A nanobody against a Guelinviridae amidase

The target is an N-acetylmuramoyl-L-alanine amidase from Guelinviridae, a type of enzyme that cleaves bacterial cell wall peptidoglycan. The sequence used, which may be just one domain of it, is: MKIIQSNIHFNGNKAGGNNPKEIIVHHSEHSTANVYDIDRWHKDKGWCGIGYHYFIDKQGNIYTGRPEDWTGAHCIDHNTKSIGICLQGRLQTEKVTDPQYKALLWLIQDIKNRRGNMPVYGHKELNSTDCPGNLDLDKLRRDLNNEVVDTNDDEYRENATVVNVSSYLNVRSKPSDEIIGKLFPNERLQVNWVDSDYLGWYYVTYRVNGTNKLKNGYVSAKYIKKD

The binder is a nanobody (VHH) of 123 residues, which starts as: QVQLQESGGGLVQAGGSLRLSCAASERTFSIDDIGWFRQAPGREREFLAQIFVKSGSTYYAESVKDRTTISRDNAKNTVYLEMNNLNADDTGIYFCAANAGPFSISPKGWDYWGQGTQVTVSS

The predicted pose of the binder on its target:
Amino acid sequence: MKIIQSNIHFNGNKAGGNNPKEIIVHHSEHSTANVYDIDRWHKDKGWCGIGYHYFIDKQGNIYTGRPEDWTGAHCIDHNTKSIGICLQGRLQTEKVTDPQYKALLWLIQDIKNRRGNMPVYGHKELNSTDCPGNLDLDKLRRDLNNEVVDTNDDEYRENATVVNVSSYLNVRSKPSDEIIGKLFPNERLQVNWVDSDYLGWYYVTYRVNGTNKLKNGYVSAKYIKKD
Amino acid sequence: QVQLQESGGGLVQAGGSLRLSCAASERTFSIDDIGWFRQAPGREREFLAQIFVKSGSTYYAESVKDRTTISRDNAKNTVYLEMNNLNADDTGIYFCAANAGPFSISPKGWDYWGQGTQVTVSS
Repeated sequence: MKIIQSNIHFNGNKAGGNNPKEIIVHHSEHSTANVYDIDRWHKDKGWCGIGYHYFIDKQGNIYTGRPEDWTGAHCIDHNTKSIGICLQGRLQTEKVTDPQYKALLWLIQDIKNRRGNMPVYGHKELNSTDCPGNLDLDKLRRDLNNEVVDTNDDEYRENATVVNVSSYLNVRSKPSDEIIGKLFPNERLQVNWVDSDYLGWYYVTYRVNGTNKLKNGYVSAKYIKKD
Repeated sequence: QVQLQESGGGLVQAGGSLRLSCAASERTFSIDDIGWFRQAPGREREFLAQIFVKSGSTYYAESVKDRTTISRDNAKNTVYLEMNNLNADDTGIYFCAANAGPFSISPKGWDYWGQGTQVTVSS
């Protein structure tokens, strides 16, 4: 996953003003509008440009909007203390796509890794709106806590082995944090392409022993041998 | 305080056209968007079109954009909706609405509403 620089020009001088303490998820209400369409519409309202900090299209591409330290224009009473993420689509009448949802999970985790843990809300939980439609916000929050709900995922591919442990390896919610699971010697797992190894940690997907449940978490890279 | 008054409804023949007016009060300058919704019998309000007050740009629902025009007369503080090639499915109450917040096509995202004007399309 990577973040694409949109290179949007913002009208006027808008540096600063935001101290993010929460993440707020939106939808665009438009099935095909891209990040530049949203920017144009927000400029049509007289704003300096797109009010969200990020935009995720249906293919799972992540685009920048406003810089994260800039005051947003996406959620009344929350614009100086939040990061706004907009999903392409009208989620009352269509579902978030699998690539789009995967990108959303990744982006939220990237923000939390840089800024610390923070609550995640949908727009309708904070203001009087239907945004972000029928997106399951409770499931989103569960998935962000590394609960994996489906073993029919054709994308699960074991590519690494737990090594050099005598009893078990702790799986953590984020590097050097809460223990959420255990892996045992010689257990097979998937090392993901999340770029967490600069901290000496891999983001992994593993099968919970004795179940069909997949779970995500962080493990010390010291105890993992990739194939 | 924003007040909105629709006019121009009535009976229209199938294949005909409508032109609705929405007169907006000049008592407040906090309005970003003025738009039109309609409500068919037994259905929820449906977004049709809006104009961005500051820029004059327009946005249309996909279902009606080929036959619908929204426009304004700044001197009269009036927004117009024209719709052509009417059919029975266009029967309903047409509402003018105004929004001072984020762009939305959901009725719940609009702050101010007129009383509505009935349009009936006969065959």

The site on the target combines a helical stretch, carrying Trp41, His42, Asp44 and Lys45, with loops that include Glu29, His30, Trp47, His74, Arg90, Gln92 and Ser128 to Asp130. Numbering is sequential along each chain and follows no antibody scheme. Nothing here rests on binding measurements; every structure and effect is predicted. Each variant is made from, and compared with, the best design so far, which we call the reference.

The first variant combines Phe52 to Arg in the binder's CDR2 with Gly101 to Tyr and Lys108 to Tyr in CDR3. Phe52 rests on the target's Trp41, Asp44 and Lys45, and the Gly101 backbone hydrogen-bonds to that same lysine. Lys108 lies along target Ser128, Thr129 and Asp130, forming a salt bridge with the aspartate. The predicted verdict on binding is unfavorable. No reliable pose emerges, and with three contact residues changed together we cannot assign the blame.

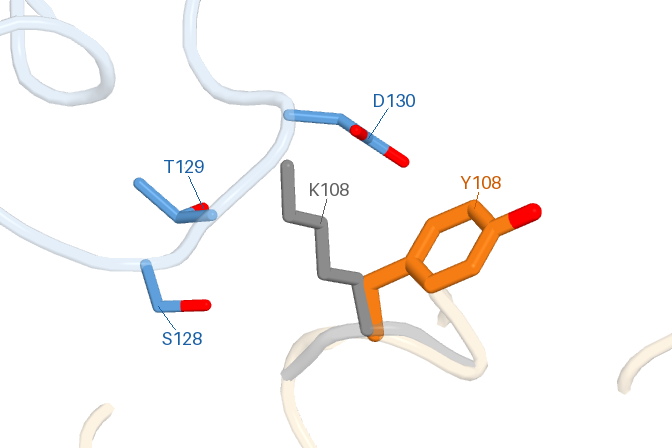
Lys108 to Tyr, overlaid on the earlier pose beside target Ser128, Thr129 and Asp130, with the old side chain gray, the new one orange and target residues blue. Here and below, any dashes link polar atoms that lie close in one sampled model; the text goes by what most predictions agree on, which may be fewer bonds.

Ser106 to Asn changes a CDR3 residue that hydrogen-bonds to target Glu29 through its backbone and to target Asp130 through its side chain. Introduced into this binder, the mutation is a predicted setback for binding. The modelled complex is too uncertain to show new contacts. Asparagine can also form hydrogen bonds, so the difficulty may lie in fitting a larger amide where a hydroxyl sat.

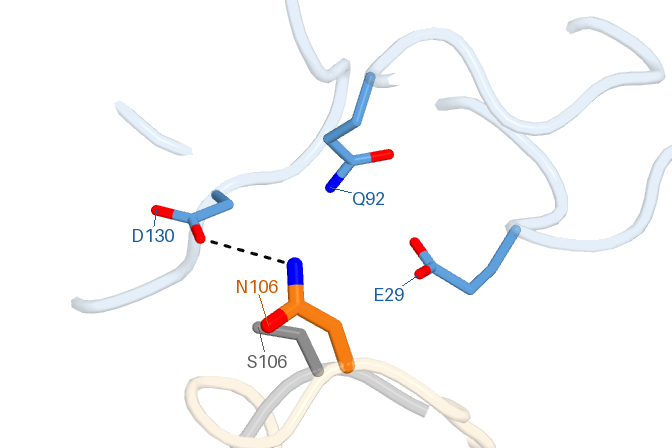
Ser106 to Asn, with target Glu29, Gln92 and Asp130.

Next come Lys54 to Arg in CDR2, and Asn99 to Gln and Ser104 to Asp in CDR3. Lys54 leans on target Gly46, Asn99 has no steady partner, and Ser104 hydrogen-bonds to target Glu29. Incorporating the three mutations is expected to boost affinity, and this variant becomes the reference. Arg54 now lies against target Lys45, which Gln99 just grazes, while Asp104 hydrogen-bonds to target Thr129 despite sitting near the like charge of Glu29.

Nearby, binder Pro102, Phe103 and Ser106 gain packing against target His74, Glu29 and Asp130, respectively. Hydrogen bonds are lost from binder Tyr59 to target His30 and from the Ser106 backbone to Glu29. A snugger CDR3 may outweigh these costs, but no single mutation can take the credit.

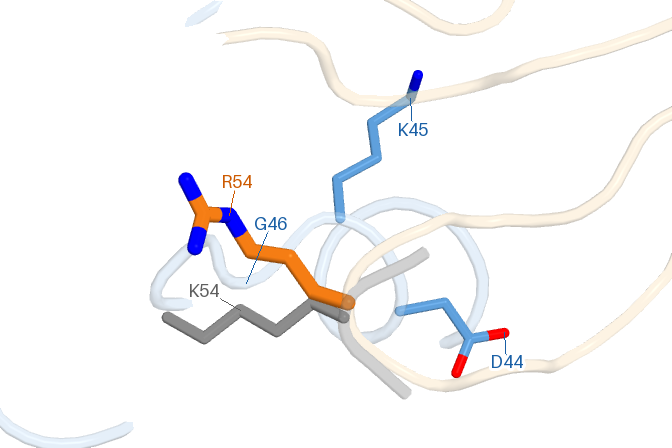
Lys54 to Arg, with target Asp44, Lys45 and Gly46.

Asp111 to Asn removes a negative charge from a CDR3 position that has no steady contact with the target. Next to the reference, this variant is predicted to bind far better, and it is carried forward. Asn111 has no steady partner either, so the contacts do not explain the gain. Losing the charge might favor the bound shape of the loop or ease repulsion from the site's acidic residues, but both ideas are conjecture.

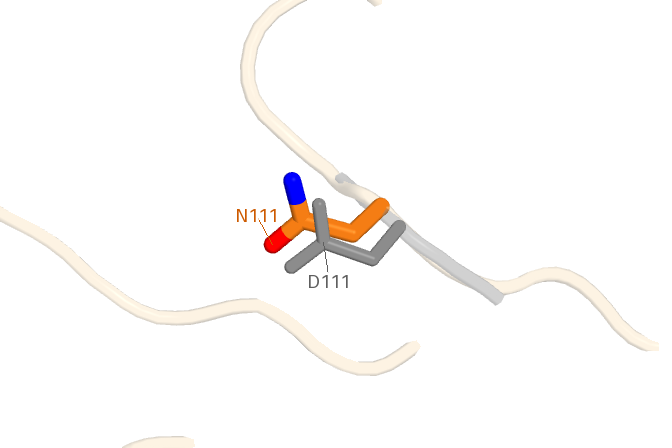
Asp111 to Asn, with no target residue close enough to be drawn.

Gly101 to Asn adds a side chain where the CDR3 backbone hydrogen-bonds to target Lys45. The prediction classes this mutant as strongly affinity-reducing, and gives it no dependable pose. Glycine takes up little room and allows backbone angles that other residues find costly, and either property could matter here.

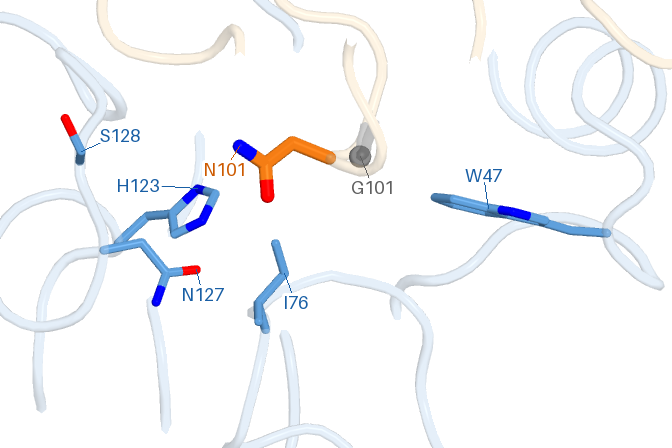
Gly101 to Asn, with target Trp47, Ile76, His123, Asn127 and Ser128.

One position along, Pro102 to Gln replaces a ring that nestles against target Trp47, Tyr52 and His74. Here the computed verdict on binding is strongly unfavorable. Gln102 touches target Ile76 and makes a backbone hydrogen bond to Lys45, while binder Gly101 loses its own bond to that lysine. Binder Phe103 gains contact with target His42, but binder Asp32 comes away from Trp47. Proline probably both fits the aromatic cluster and holds the loop in register, which a flexible polar side chain would do poorly.

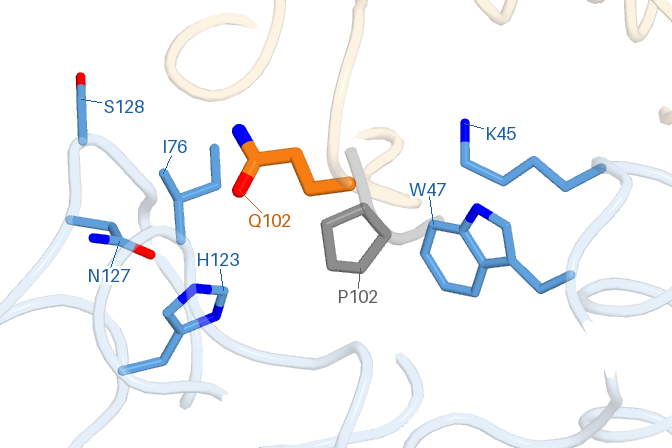
Pro102 to Gln, with the old binder overlaid on the new pose near target Lys45, Trp47, Ile76 and His123.

Another variant joins Ser57 to Asp in CDR2 with Gly101 to Ala and Gly109 to Phe in CDR3. Ser57 hydrogen-bonds to target Asp44, Gly101 has its backbone bond to Lys45, and Gly109 brushes target Ser128 and Thr129. Introduced together, these mutations are a large setback for predicted binding. There is no trustworthy pose to inspect. Placing a carboxylate beside Asp44 could be costly, as could adding bulk at either glycine, and this variant does not separate those effects.

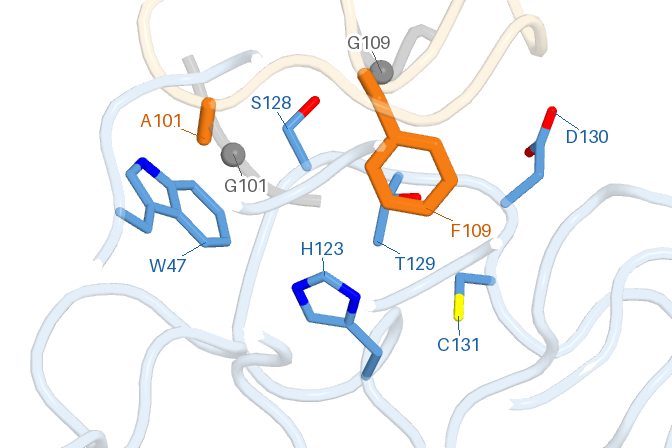
Gly101 to Ala and Gly109 to Phe, overlaid on the earlier pose near target Trp47, His123, Ser128, Thr129 and Asp130.

Phe52 to Lys exchanges the CDR2 ring lying on target Trp41, Asp44 and Lys45 for a flexible, positively charged chain. Incorporating it is expected to reduce affinity sharply. The binder cannot be placed with confidence, but lysine would plausibly give up the flat packing surface while bringing a like charge close to Lys45.

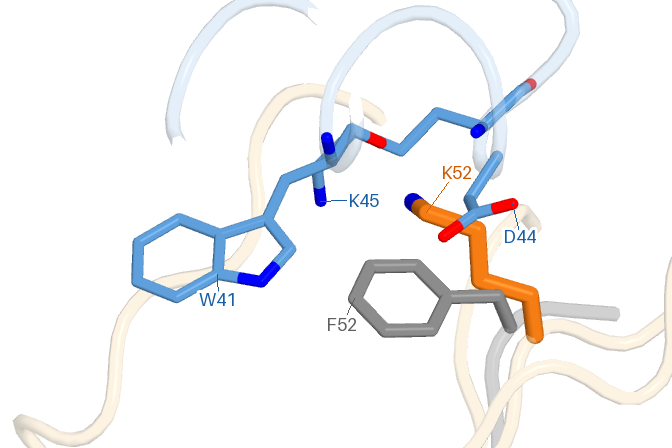
Phe52 to Lys, overlaid on the earlier pose beside target Trp41, Asp44 and Lys45.

Phe52 to Leu puts a smaller, aliphatic side chain in place of that same ring on the target helix. Next to the reference, this variant is predicted to bind far worse. Leu52 still touches Trp41, Asp44 and Lys45, although binder Ser55 loses its hydrogen bond to Asp44. Binder Phe103 gains contact with target His30, and binder Lys108 forms a salt bridge with Asp130, without rescuing the result. Taken with the lysine variant, this suggests that the position needs the breadth or aromatic character of the ring, beyond simple hydrophobicity.

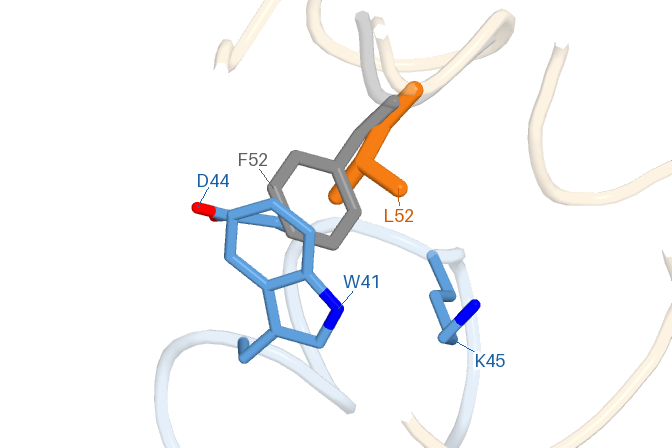
Phe52 to Leu, with target Trp41, Asp44 and Lys45.

Back in CDR3, Pro102 to Tyr comes with Ser106 to Asn and Gly109 to Thr. In the reference, Pro102 sits against target Trp47, Tyr52 and His74, Ser106 touches Asp130 and makes a backbone hydrogen bond to Glu29, and Gly109 skims Ser128 and Thr129. This mutant is classed as strongly affinity-reducing in the prediction, and its pose is unresolved. Changes at positions 102 and 106 have each fared badly alone, so either may contribute, and we learn little about Thr109.

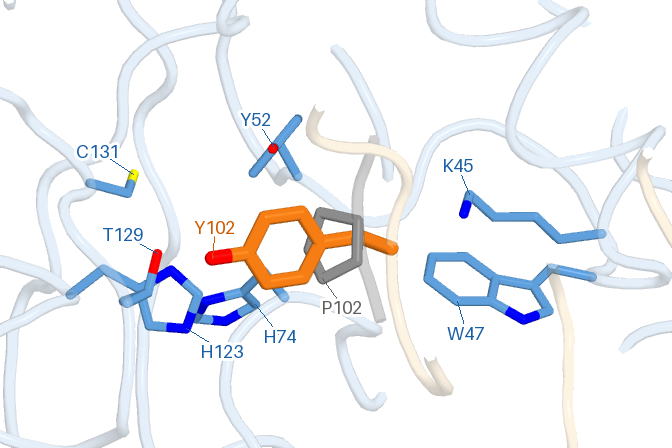
Pro102 to Tyr, overlaid on the earlier pose near target Lys45, Trp47, Tyr52 and His74.

Phe29 to Ser swaps a large hydrophobic residue in the binder's CDR1, with no steady target contact, for a small polar one. The predicted verdict on binding is favorable, and the variant becomes the reference. Ser29 makes no steady contact either, and binder Arg54 loses a contact with target Gly46, so the interface offers no clear explanation. An indirect effect on how the loops settle is possible.

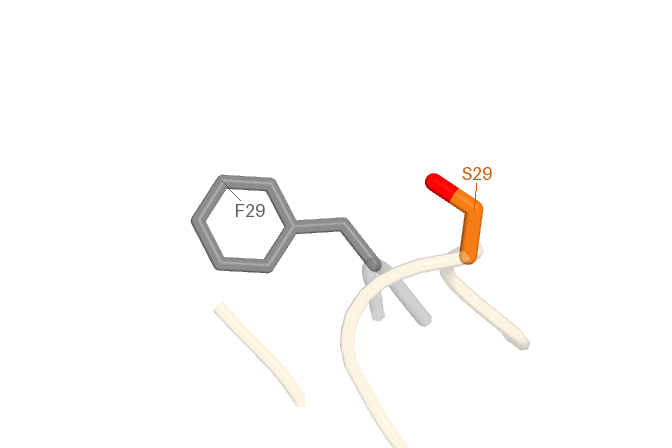
Phe29 to Ser, with the old binder overlaid on the new pose and no target residue near enough to be drawn.

Gly101 to Ile places a branched hydrophobic side chain at the CDR3 position whose backbone bonds to target Lys45. In this binder, the mutation is a large predicted setback for binding, and no convincing pose is found. Since polar asparagine and nonpolar isoleucine both fare badly, the likelier problem is room or backbone geometry rather than polarity.

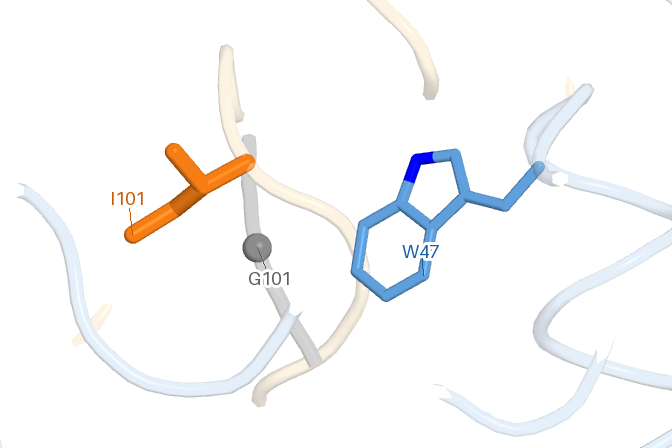
Gly101 to Ile, overlaid on the earlier pose beside target Trp47.

The next variant carries Tyr59 to Asn in CDR2, with Gln99 to Asp and Gly101 to Trp in CDR3. In the current reference, Tyr59 lies against target His30 and Trp41 and again hydrogen-bonds to the histidine. Gln99 only grazes target Lys45, while Gly101 keeps its backbone bond there. Incorporating this set is expected to reduce affinity greatly, and the new contacts cannot be read reliably. Tryptophan at 101 is a natural suspect, though losing the tyrosine ring or adding the acid may also matter.

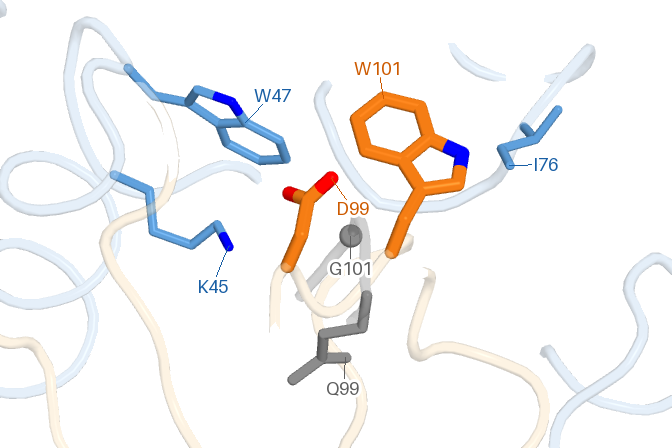
Gly101 to Trp and Gln99 to Asp, with target Lys45, Trp47 and Ile76.

Phe52 to Leu now appears in the reference that carries Ser29, where the ring still covers target Trp41, Asp44 and Lys45. Next to that reference, the variant is modelled as binding far worse, this time without a well-defined pose. The same result in two backgrounds strengthens the inference that this face of the helix prefers an aromatic ring.

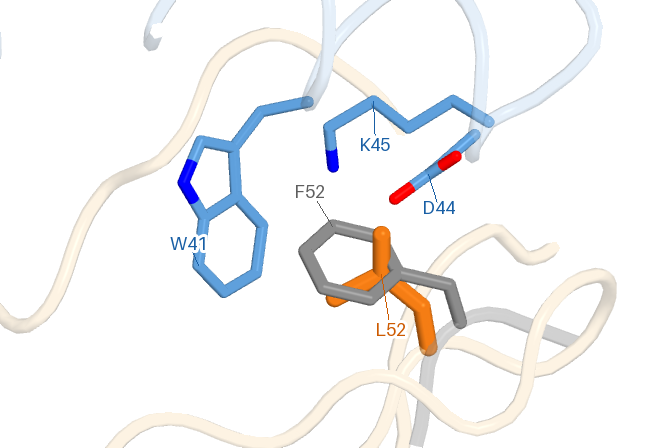
Phe52 to Leu, beside target Trp41, Asp44 and Lys45.

Ser55 to Ala removes the hydroxyl from a CDR2 residue that both touches and hydrogen-bonds to target Asp44. The prediction classes this mutant as roughly affinity-neutral, and the reference keeps its serine. Ala55 stays against Asp44, and the two form a hydrogen bond between their backbones. Farther off, binder Ser106 trades hydrogen bonds with target Glu29 and Gln92 for one with Asp130. The hydroxyl at 55 seems dispensable, perhaps because a small residue can keep the contact through its main chain.

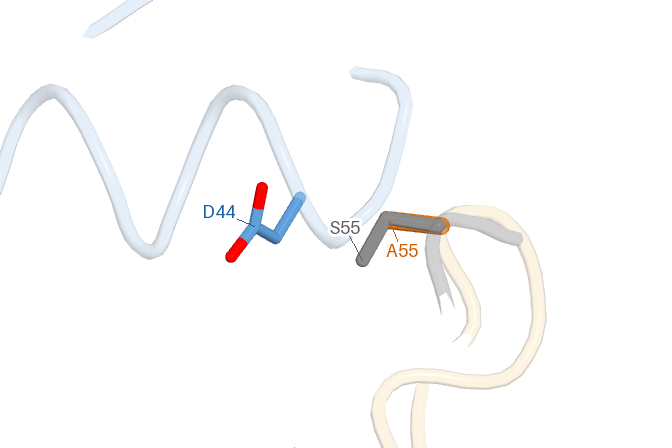
Ser55 to Ala, with target Asp44.

Ser106 to Gly removes a CDR3 side chain that by now hydrogen-bonds to target Glu29, Arg90 and Gln92, alongside a backbone bond to Glu29. The computed verdict on binding is unfavorable. Gly106 keeps only the backbone bond. Binder Lys108 gains a salt bridge with target Asp130, while binder Arg54 loses its hydrogen bond to the backbone of target Lys45. With asparagine also disfavored, serine may suit this spot by offering a hydrogen-bonding group in very little space.

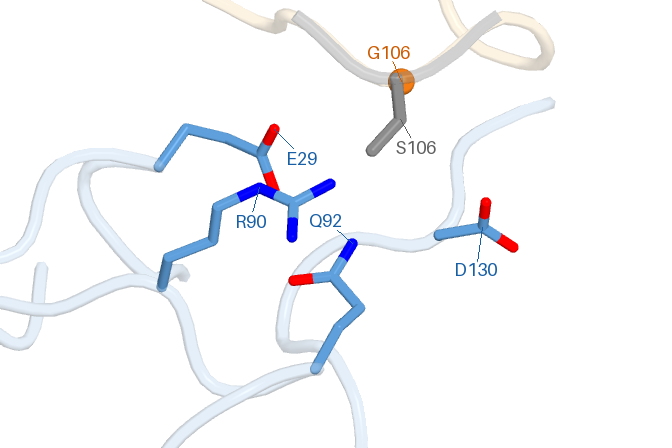
Ser106 to Gly, with target Glu29, Arg90, Gln92 and Asp130.

The best design overall carries Phe29 to Ser, Lys54 to Arg, Asn99 to Gln, Ser104 to Asp and Asp111 to Asn, and is predicted to bind far better than the starting nanobody. Its modelled interface is a confident one, and its sequence is: QVQLQESGGGLVQAGGSLRLSCAASERTSSIDDIGWFRQAPGREREFLAQIFVRSGSTYYAESVKDRTTISRDNAKNTVYLEMNNLNADDTGIYFCAAQAGPFDISPKGWNYWGQGTQVTVSS

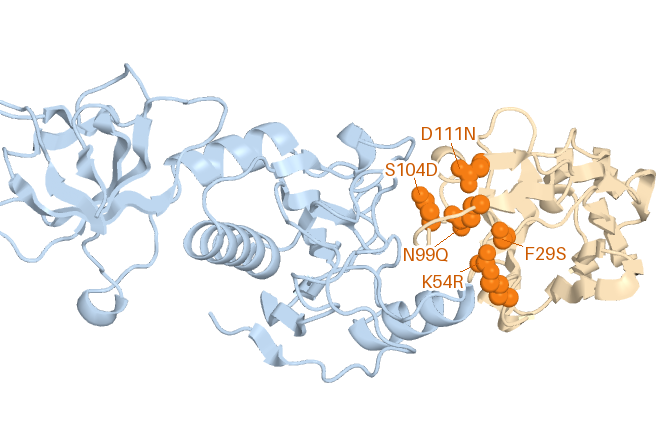
The whole final complex, with the target pale blue, the binder pale orange and the side chains that differ from the start as orange spheres.

Against the target helix, the predictions favor an aromatic ring surrounded by polar contacts. Binder Phe52 covers Trp41, Asp44 and Lys45, and neither leucine nor lysine can stand in for it. Around it, binder Ser55 and Ser57 hydrogen-bond to Asp44, though alanine serves about as well at 55. Target Lys45 forms a salt bridge with binder Asp33 and accepts a hydrogen bond on its backbone from Arg54. Binder Tyr59 and Phe103 add further rings against Trp41, although neither is tested alone.

In CDR3, the predictions favor glycine at 101 with its backbone bonded to target Lys45, proline at 102 against Trp47 and His74, and a small hydroxyl side chain at 106 among Glu29, Arg90 and Gln92. Arg54, Gln99 and Asp104 are supported only as a set. Away from direct contact, they prefer neutral asparagine to aspartate at binder position 111, and serine to phenylalanine at 29. They argue against adding a side chain at 101, giving up the ring at 52 or 102, and enlarging or removing the side chain at 106. A salt bridge from binder Lys108 to target Asp130 does not make up for the loss of Phe52 or Ser106, so the predictions favor preserving those close fits over gaining that charge pair.